Client: How does a small binder grip a sheet of strands where greasy and aromatic side chains lie among charged ones? That is the problem posed by this DUF1579 domain-containing protein.

The target sequence: METIETSNFSKLIGIWVTKGTVLPDHAELIGIDTYEYILNGNYILHKADVKMGNERSQTFEIISLANTSLANTTKRAKMQYYNTKGKSGSMTGYLTKNIFKIRSTTMKFEGKFNDESTELIGKWFLKENDKWINFIDLKLKKQKESV

The starting minibinder, 75 residues long: MTREEDEKRRARNLTDEQVRQMQQILRLAEELYREAENGNPDAPLIPSPGAPGAALLIIIRSYRRVLRYVREMRQ

Here is the predicted structure of the unmutated complex.
Amino acid sequence: METIETSNFSKLIGIWVTKGTVLPDHAELIGIDTYEYILNGNYILHKADVKMGNERSQTFEIISLANTSLANTTKRAKMQYYNTKGKSGSMTGYLTKNIFKIRSTTMKFEGKFNDESTELIGKWFLKENDKWINFIDLKLKKQKESV
Amino acid sequence: MTREEDEKRRARNLTDEQVRQMQQILRLAEELYREAENGNPDAPLIPSPGAPGAALLIIIRSYRRVLRYVREMRQ
Repeated sequence: METIETSNFSKLIGIWVTKGTVLPDHAELIGIDTYEYILNGNYILHKADVKMGNERSQTFEIISLANTSLANTTKRAKMQYYNTKGKSGSMTGYLTKNIFKIRSTTMKFEGKFNDESTELIGKWFLKENDKWINFIDLKLKKQKESV
Repeated sequence: MTREEDEKRRARNLTDEQVRQMQQILRLAEELYREAENGNPDAPLIPSPGAPGAALLIIIRSYRRVLRYVREMRQ
């Protein structure tokens, strides 16, 4: 049986220091992204805790394997997120080898791990019509292995 | 440095192209935020990685101020 724990998404597990810039004026975004297994390794809990200037934002999401008829289900995940206003939504994640992508109808992430899976460099985009506008550049560095 | 001092410094340093890009991003962020506030369950208040969905409010507030400073400085 394939689980999120045996999937490509296991690369995410750990504590990552996040540095980013918000385009175009290069405002700094600094934070922590953590990924840990929950519920017997059937899900990953992801928390993001970031700052831009004096403002802080915290979010979390639950990551599970996509329930799809497509082959290679270990490469695709459903990401269910919740915010402080009682709203929720979902995105689709894709992770194979060093390529990590996340997509919704209005935003997407495209990134790459280094060979050691200790660094993730990526970009967030907003959609306008049929074009994608880069608005955040990120670099995540893994600090220690998950416990 | 205060938030206002930093934002005014950034406003002085923006090129015309960067101002246009900032205006575009602000419009998109405002549209997404209004859509989420109107109860659209698919509107992205997206957390990961780097919490870009939650950052939309921070971006909206900051960019409105920065663009106001740009307009004032260019009069």

Consultant: It has to cover nonpolar surface without stranding polar groups away from water. Every structure and outcome here comes from computer prediction, with nothing measured.

Client: The first trial pairs Q18I with P52I. In helix 2, binder Q18 rests on target P24 and hydrogen-bonds to its backbone; in helix 3, binder P52 lies against target W124. Any binding penalty?

Consultant: Yes, a large predicted penalty. The variant finds no reliable docking position, and the blame can't be divided between the mutations.

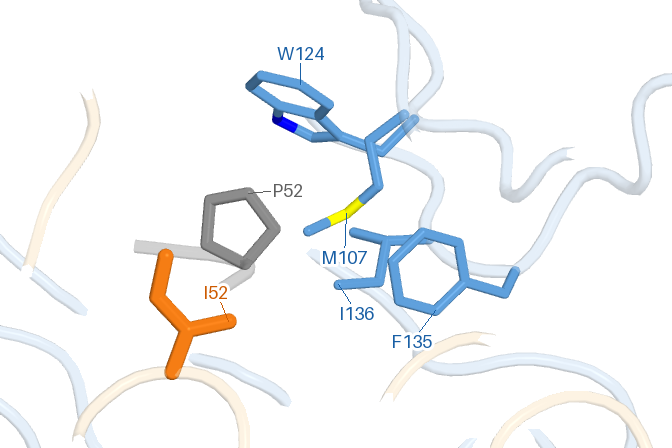
P52I laid onto the earlier pose near target M107, W124, F135 and I136, with the old side chain gray, the new one orange and target residues blue. Here and below, any dashes link polar atoms that lie close in one sampled model; the text follows the consensus of the predictions, so the two can differ.

Client: Binder E37, in helix 2, forms a salt bridge with target K85. Up, down or flat: how does E37I affect binding?

Consultant: Flat, in the prediction. Isoleucine gives up the bridge and only grazes target K87, while binder L32 gains target M107. The bridge seems dispensable here. The start remains the running best.

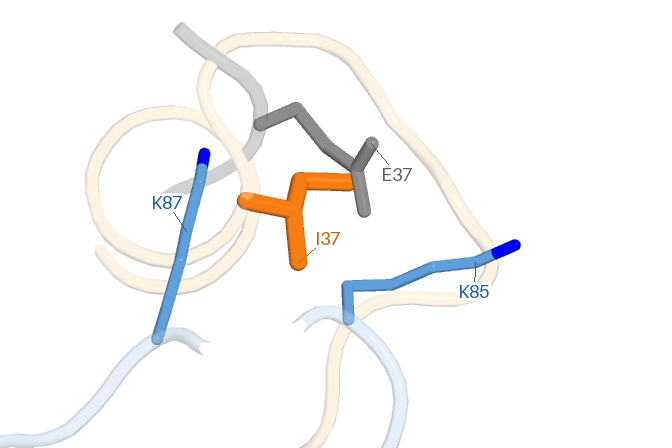
E37I beside target K85 and K87.

Client: Binder Y63, in helix 3, touches target V22 and P24 and hydrogen-bonds to the backbone of L23. Does Y63M hurt or help?

Consultant: It hurts predicted binding badly. No dependable complex emerges, so the contacts can't say why.

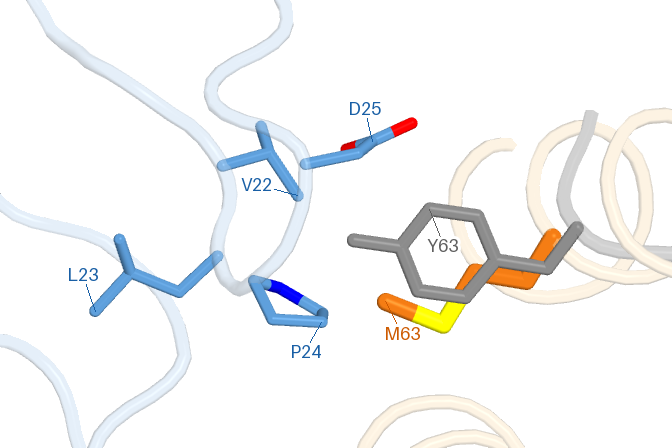
Y63M laid onto the earlier pose near target V22, L23, P24 and D25.

Client: Q18V alone replaces the glutamine bonded to target P24's backbone. Does it give better affinity than the running best?

Consultant: No, far poorer predicted affinity, again without a trustworthy pose. Neither valine nor isoleucine can make that side-chain hydrogen bond, and both branch close to the backbone, which helices tend to dislike. Either could matter.

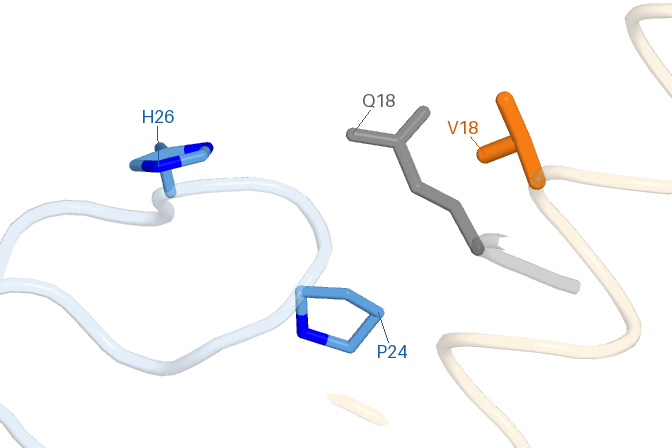
Q18V laid onto the earlier pose near target P24 and H26.

Client: Binder P47, in the loop before helix 3, contacts target T59, F60, E61 and Y81, with a backbone hydrogen bond to T59. Would P47A be a step backward?

Consultant: No, a predicted step forward, and it joins the running best. Alanine merely brushes target H46, T59 and E61. Binder P44 gains target Y81, and binder L32 takes over from I46 against target M107. Removing the rigid ring may let the loop settle better.

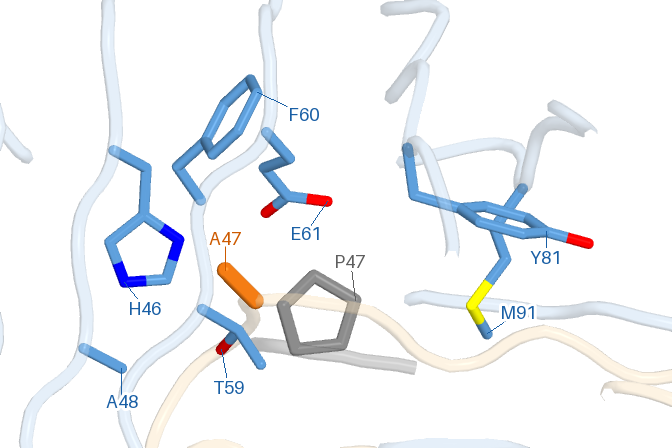
P47A among target H46, T59, F60, E61 and Y81.

Client: Binder E37 pairs with target K85, while binder loop residue D42 touches target T105 and makes a backbone hydrogen bond to T106. Would E37R with D42L tighten or loosen the grip?

Consultant: Loosen it, as modelled. Neither new residue keeps a steady contact, and binder P44 and L45 leave target Y81 and N83. Arginine may repel the lysine, or leucine may unseat the loop; this trial can't separate the two.

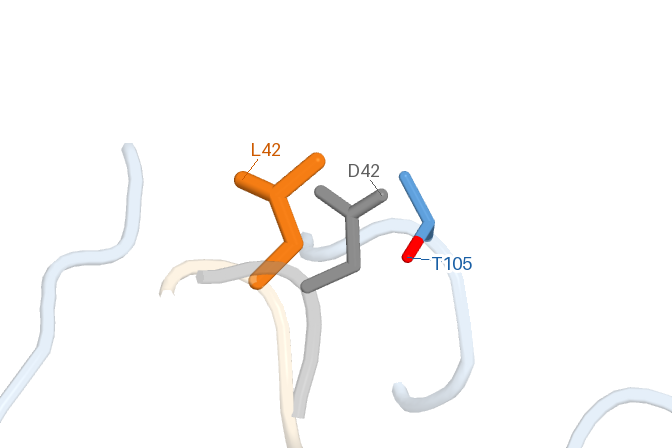
D42L near target T105.

Client: In helix 3, binder A55 just reaches target L29, and binder I58 lies on target M52, E55 and R56. Any penalty from A55I with I58P?

Consultant: None; it's a large predicted bonus, and both are carried forward. Binder I55 spreads over target L29, V50, K51 and M52, while P58 keeps only target E55. Elsewhere, binder S48 gains a hydrogen bond to target H46, though helix 3 loses target F135. Filling a mostly nonpolar patch is a plausible cause, but neither mutation is tested alone.

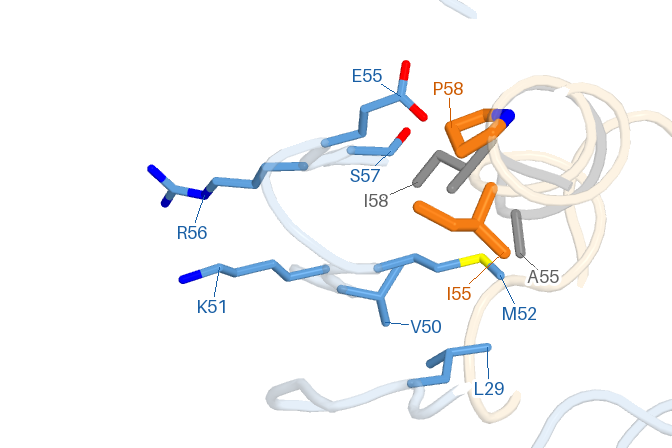
A55I and I58P against target L29, V50, K51, M52, E55 and R56.

Client: Binder loop residue I46 now touches target T59, Y81 and N83. Is binding up, down or flat with I46L?

Consultant: Down, by prediction. Leucine keeps target Y81 and reaches M91, but binder S48 loses hydrogen bonds to target Y35 and H46, and the bridge to target K85 opens. The different branching probably shifts the loop.

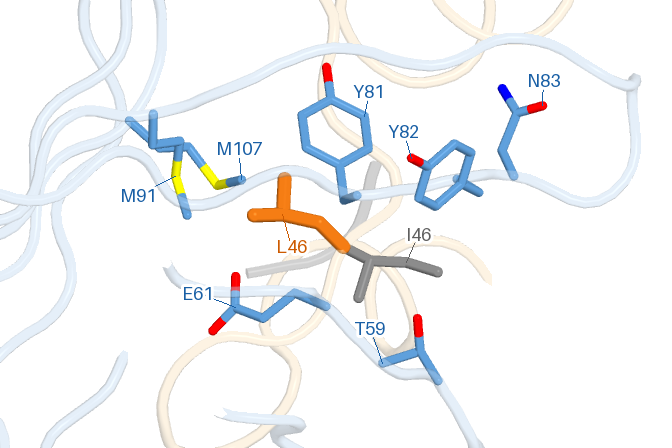
I46L near target T59, Y81, N83 and M91.

Client: Binder L45, in the loop, skims target Y81 and N83, and binder I55 covers the patch around target V50. Does L45F with I55K hurt or help?

Consultant: It hurts computed binding greatly. Phenylalanine settles on target Y81 and N83, but lysine abandons the patch and only grazes target S57. A charge likely suits that greasy surface poorly, though phenylalanine could also be disturbing the loop.

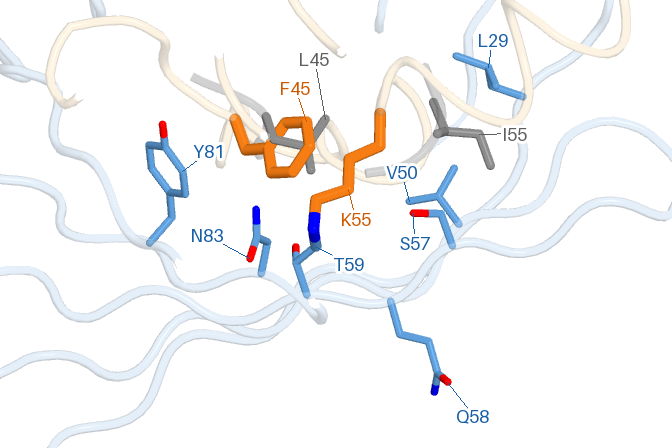
L45F and I55K with target L29, V50, S57, Y81 and N83.

Client: Binder R10, in helix 1, lies along target D25 and A27 and forms a salt bridge with D25. Does R10V give better affinity than the running best?

Consultant: No, much poorer expected affinity. Valine touches only target H26, and binder L14 also loses target D25. Arginine's reach and charge appear to secure this edge of the site.

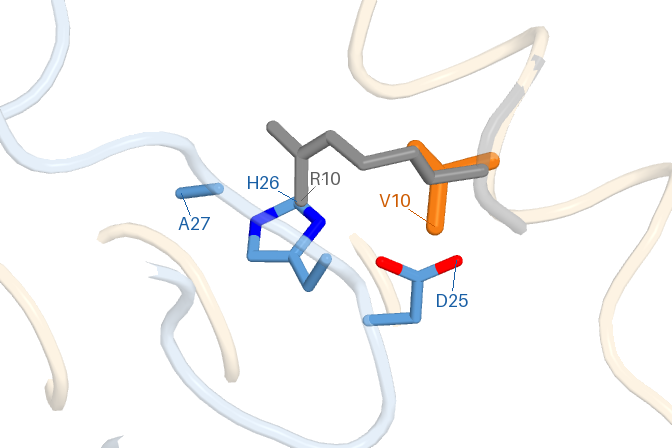
R10V beside target D25, H26 and A27.

Client: Binder P52 now rests on target M107 and W124. Would P52V be a step backward?

Consultant: Yes, predicted binding worsens sharply. Valine keeps both partners and adds target F135 and I136, so local packing doesn't explain it. The bridge to target K85 goes, but E37I tolerates that loss. Perhaps proline's constrained backbone suits the beginning of helix 3.

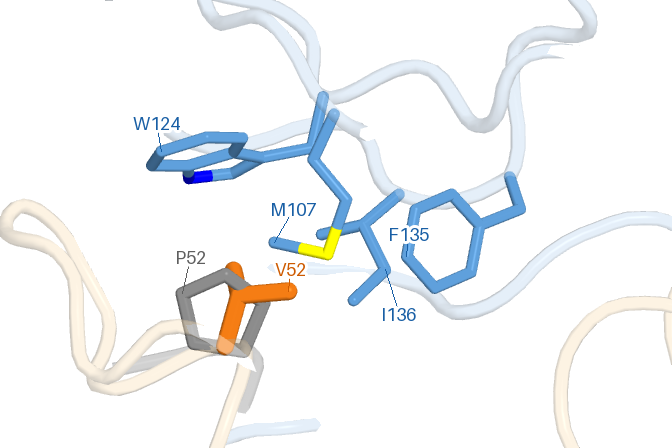
P52V against target M107, W124, F135 and I136.

Client: Back to binder I46, on target T59, Y81 and N83. Would I46P tighten or loosen the grip?

Consultant: Tighten it, in the prediction, so it enters the running best. Proline meets target M91, M107 and W124, and binder L45 gains target Y81, although S48 loses its hydrogen bond to target H46. Unlike leucine, the ring may bend the loop snugly into this nonpolar cluster.

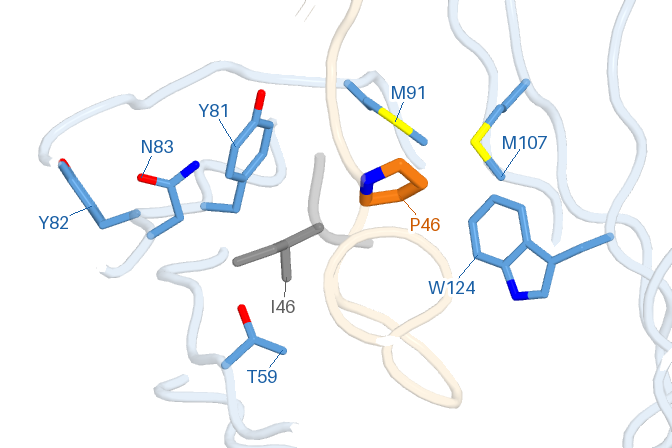
I46P among target T59, Y81, N83, M91, M107 and W124.

Client: Binder Y63 still touches target V22 and bonds to the backbone of L23. Any penalty from Y63A?

Consultant: None predicted, and no bonus either, so tyrosine stays. Alanine makes no lasting contact, while binder L28 gains target I133 and helix 3 trades some partners. The ring looks dispensable in this design. Y63M belongs to an earlier background, and the contacts don't explain the difference.

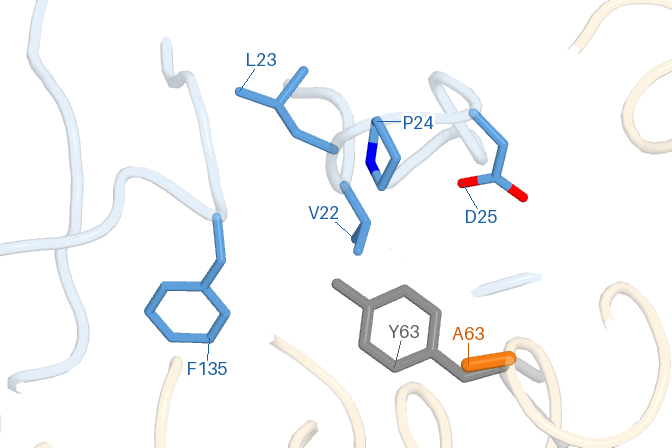
Y63A near target V22, L23 and P24.

Client: Binder loop residue S48 hydrogen-bonds to target Y35 and E61 and touches H46. Up, down or flat for S48L?

Consultant: Far down, as computed. Leucine lies instead against target M91, I102 and W124, and binder P44 and L45 lose packing. A small hydroxyl seems to fit this polar spot, whereas leucine can't supply those bonds and probably displaces the loop.

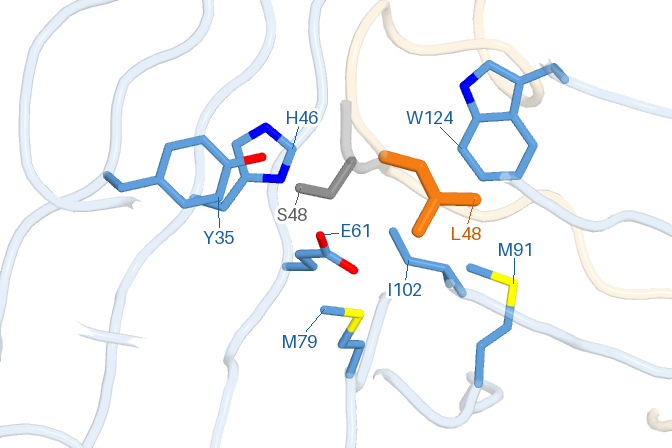
S48L among target Y35, H46, E61, M91, I102 and W124.

Client: Binder Q24, in helix 2, hydrogen-bonds to target E128 and touches I133. Binder I59, in helix 3, meets target V22, M52 and I136. Does Q24I with I59W hurt or help?

Consultant: It hurts predicted binding severely. Isoleucine loses the hydrogen bond, and tryptophan keeps target V22 and M52 but not I136. Binder A51 and I55 leave target V50, and binder R61 loses its salt bridge to target E55. The missing bond, the added bulk or both could be responsible.

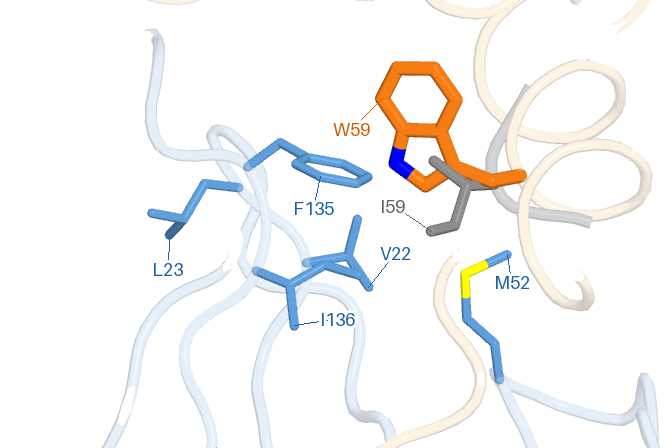
I59W near target V22, M52, F135 and I136.

Client: Binder A47 sits on target T59 and E61, and binder P58 on target E55. Does A47S with P58A give better affinity than the running best?

Consultant: No, poorer modelled affinity. Both positions keep their partners, and serine adds a hydrogen bond to target H46, but binder I55 and I59 lose target M52 and I136, respectively. Helix 3 may sit less well, though either mutation could be the cause.

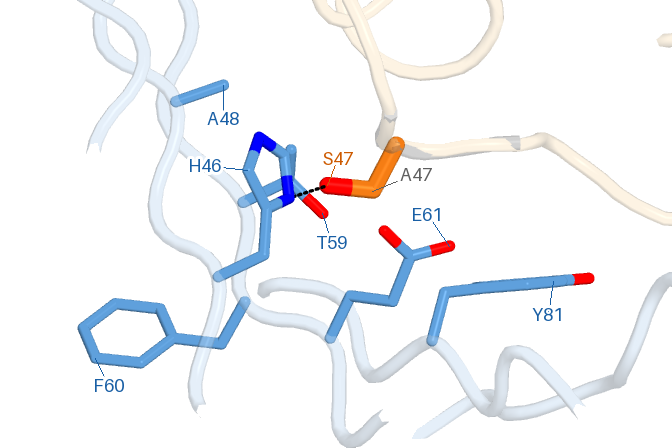
A47S beside target H46, T59 and E61.

Client: Which design is best overall?

Consultant: The one carrying I46P, P47A, A55I and I58P. It is predicted to bind far better than the start, with a confidently modelled interface.

Its sequence: MTREEDEKRRARNLTDEQVRQMQQILRLAEELYREAENGNPDAPLPASPGAPGAILLPIIRSYRRVLRYVREMRQ

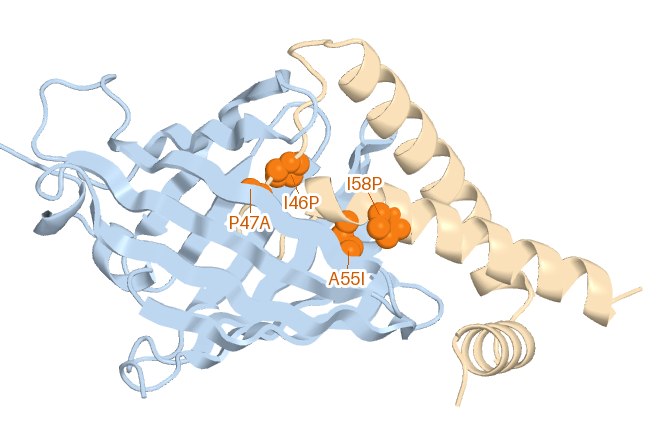
The whole final complex, with the target pale blue, the binder pale orange and side chains that differ from the start as orange spheres.

Client: So what does this target want from a binder?

Consultant: The predictions favor a compact loop against the sheet. That means binder P46 on target M91, M107 and W124, a small alanine at 47, and S48 bonded to target Y35 and E61. In helix 3 they favor P52 against target W124, and I55 on target L29, V50 and M52, in combination with P58. At the edge they favor a long, positive R10 for target D25, and glutamine at binder position 18 beside target P24. Binder E37 looks replaceable, as does Y63 by alanine in the final design.

They disfavor valine at binder positions 10, 18 and 52, and leucine at 46 or 48. Lysine at 55 and tryptophan at 59 are suspect, though seen only in paired mutations. Extra nonpolar contact is no guarantee of better predicted binding, especially where it costs the loop its shape or its hydrogen bonds.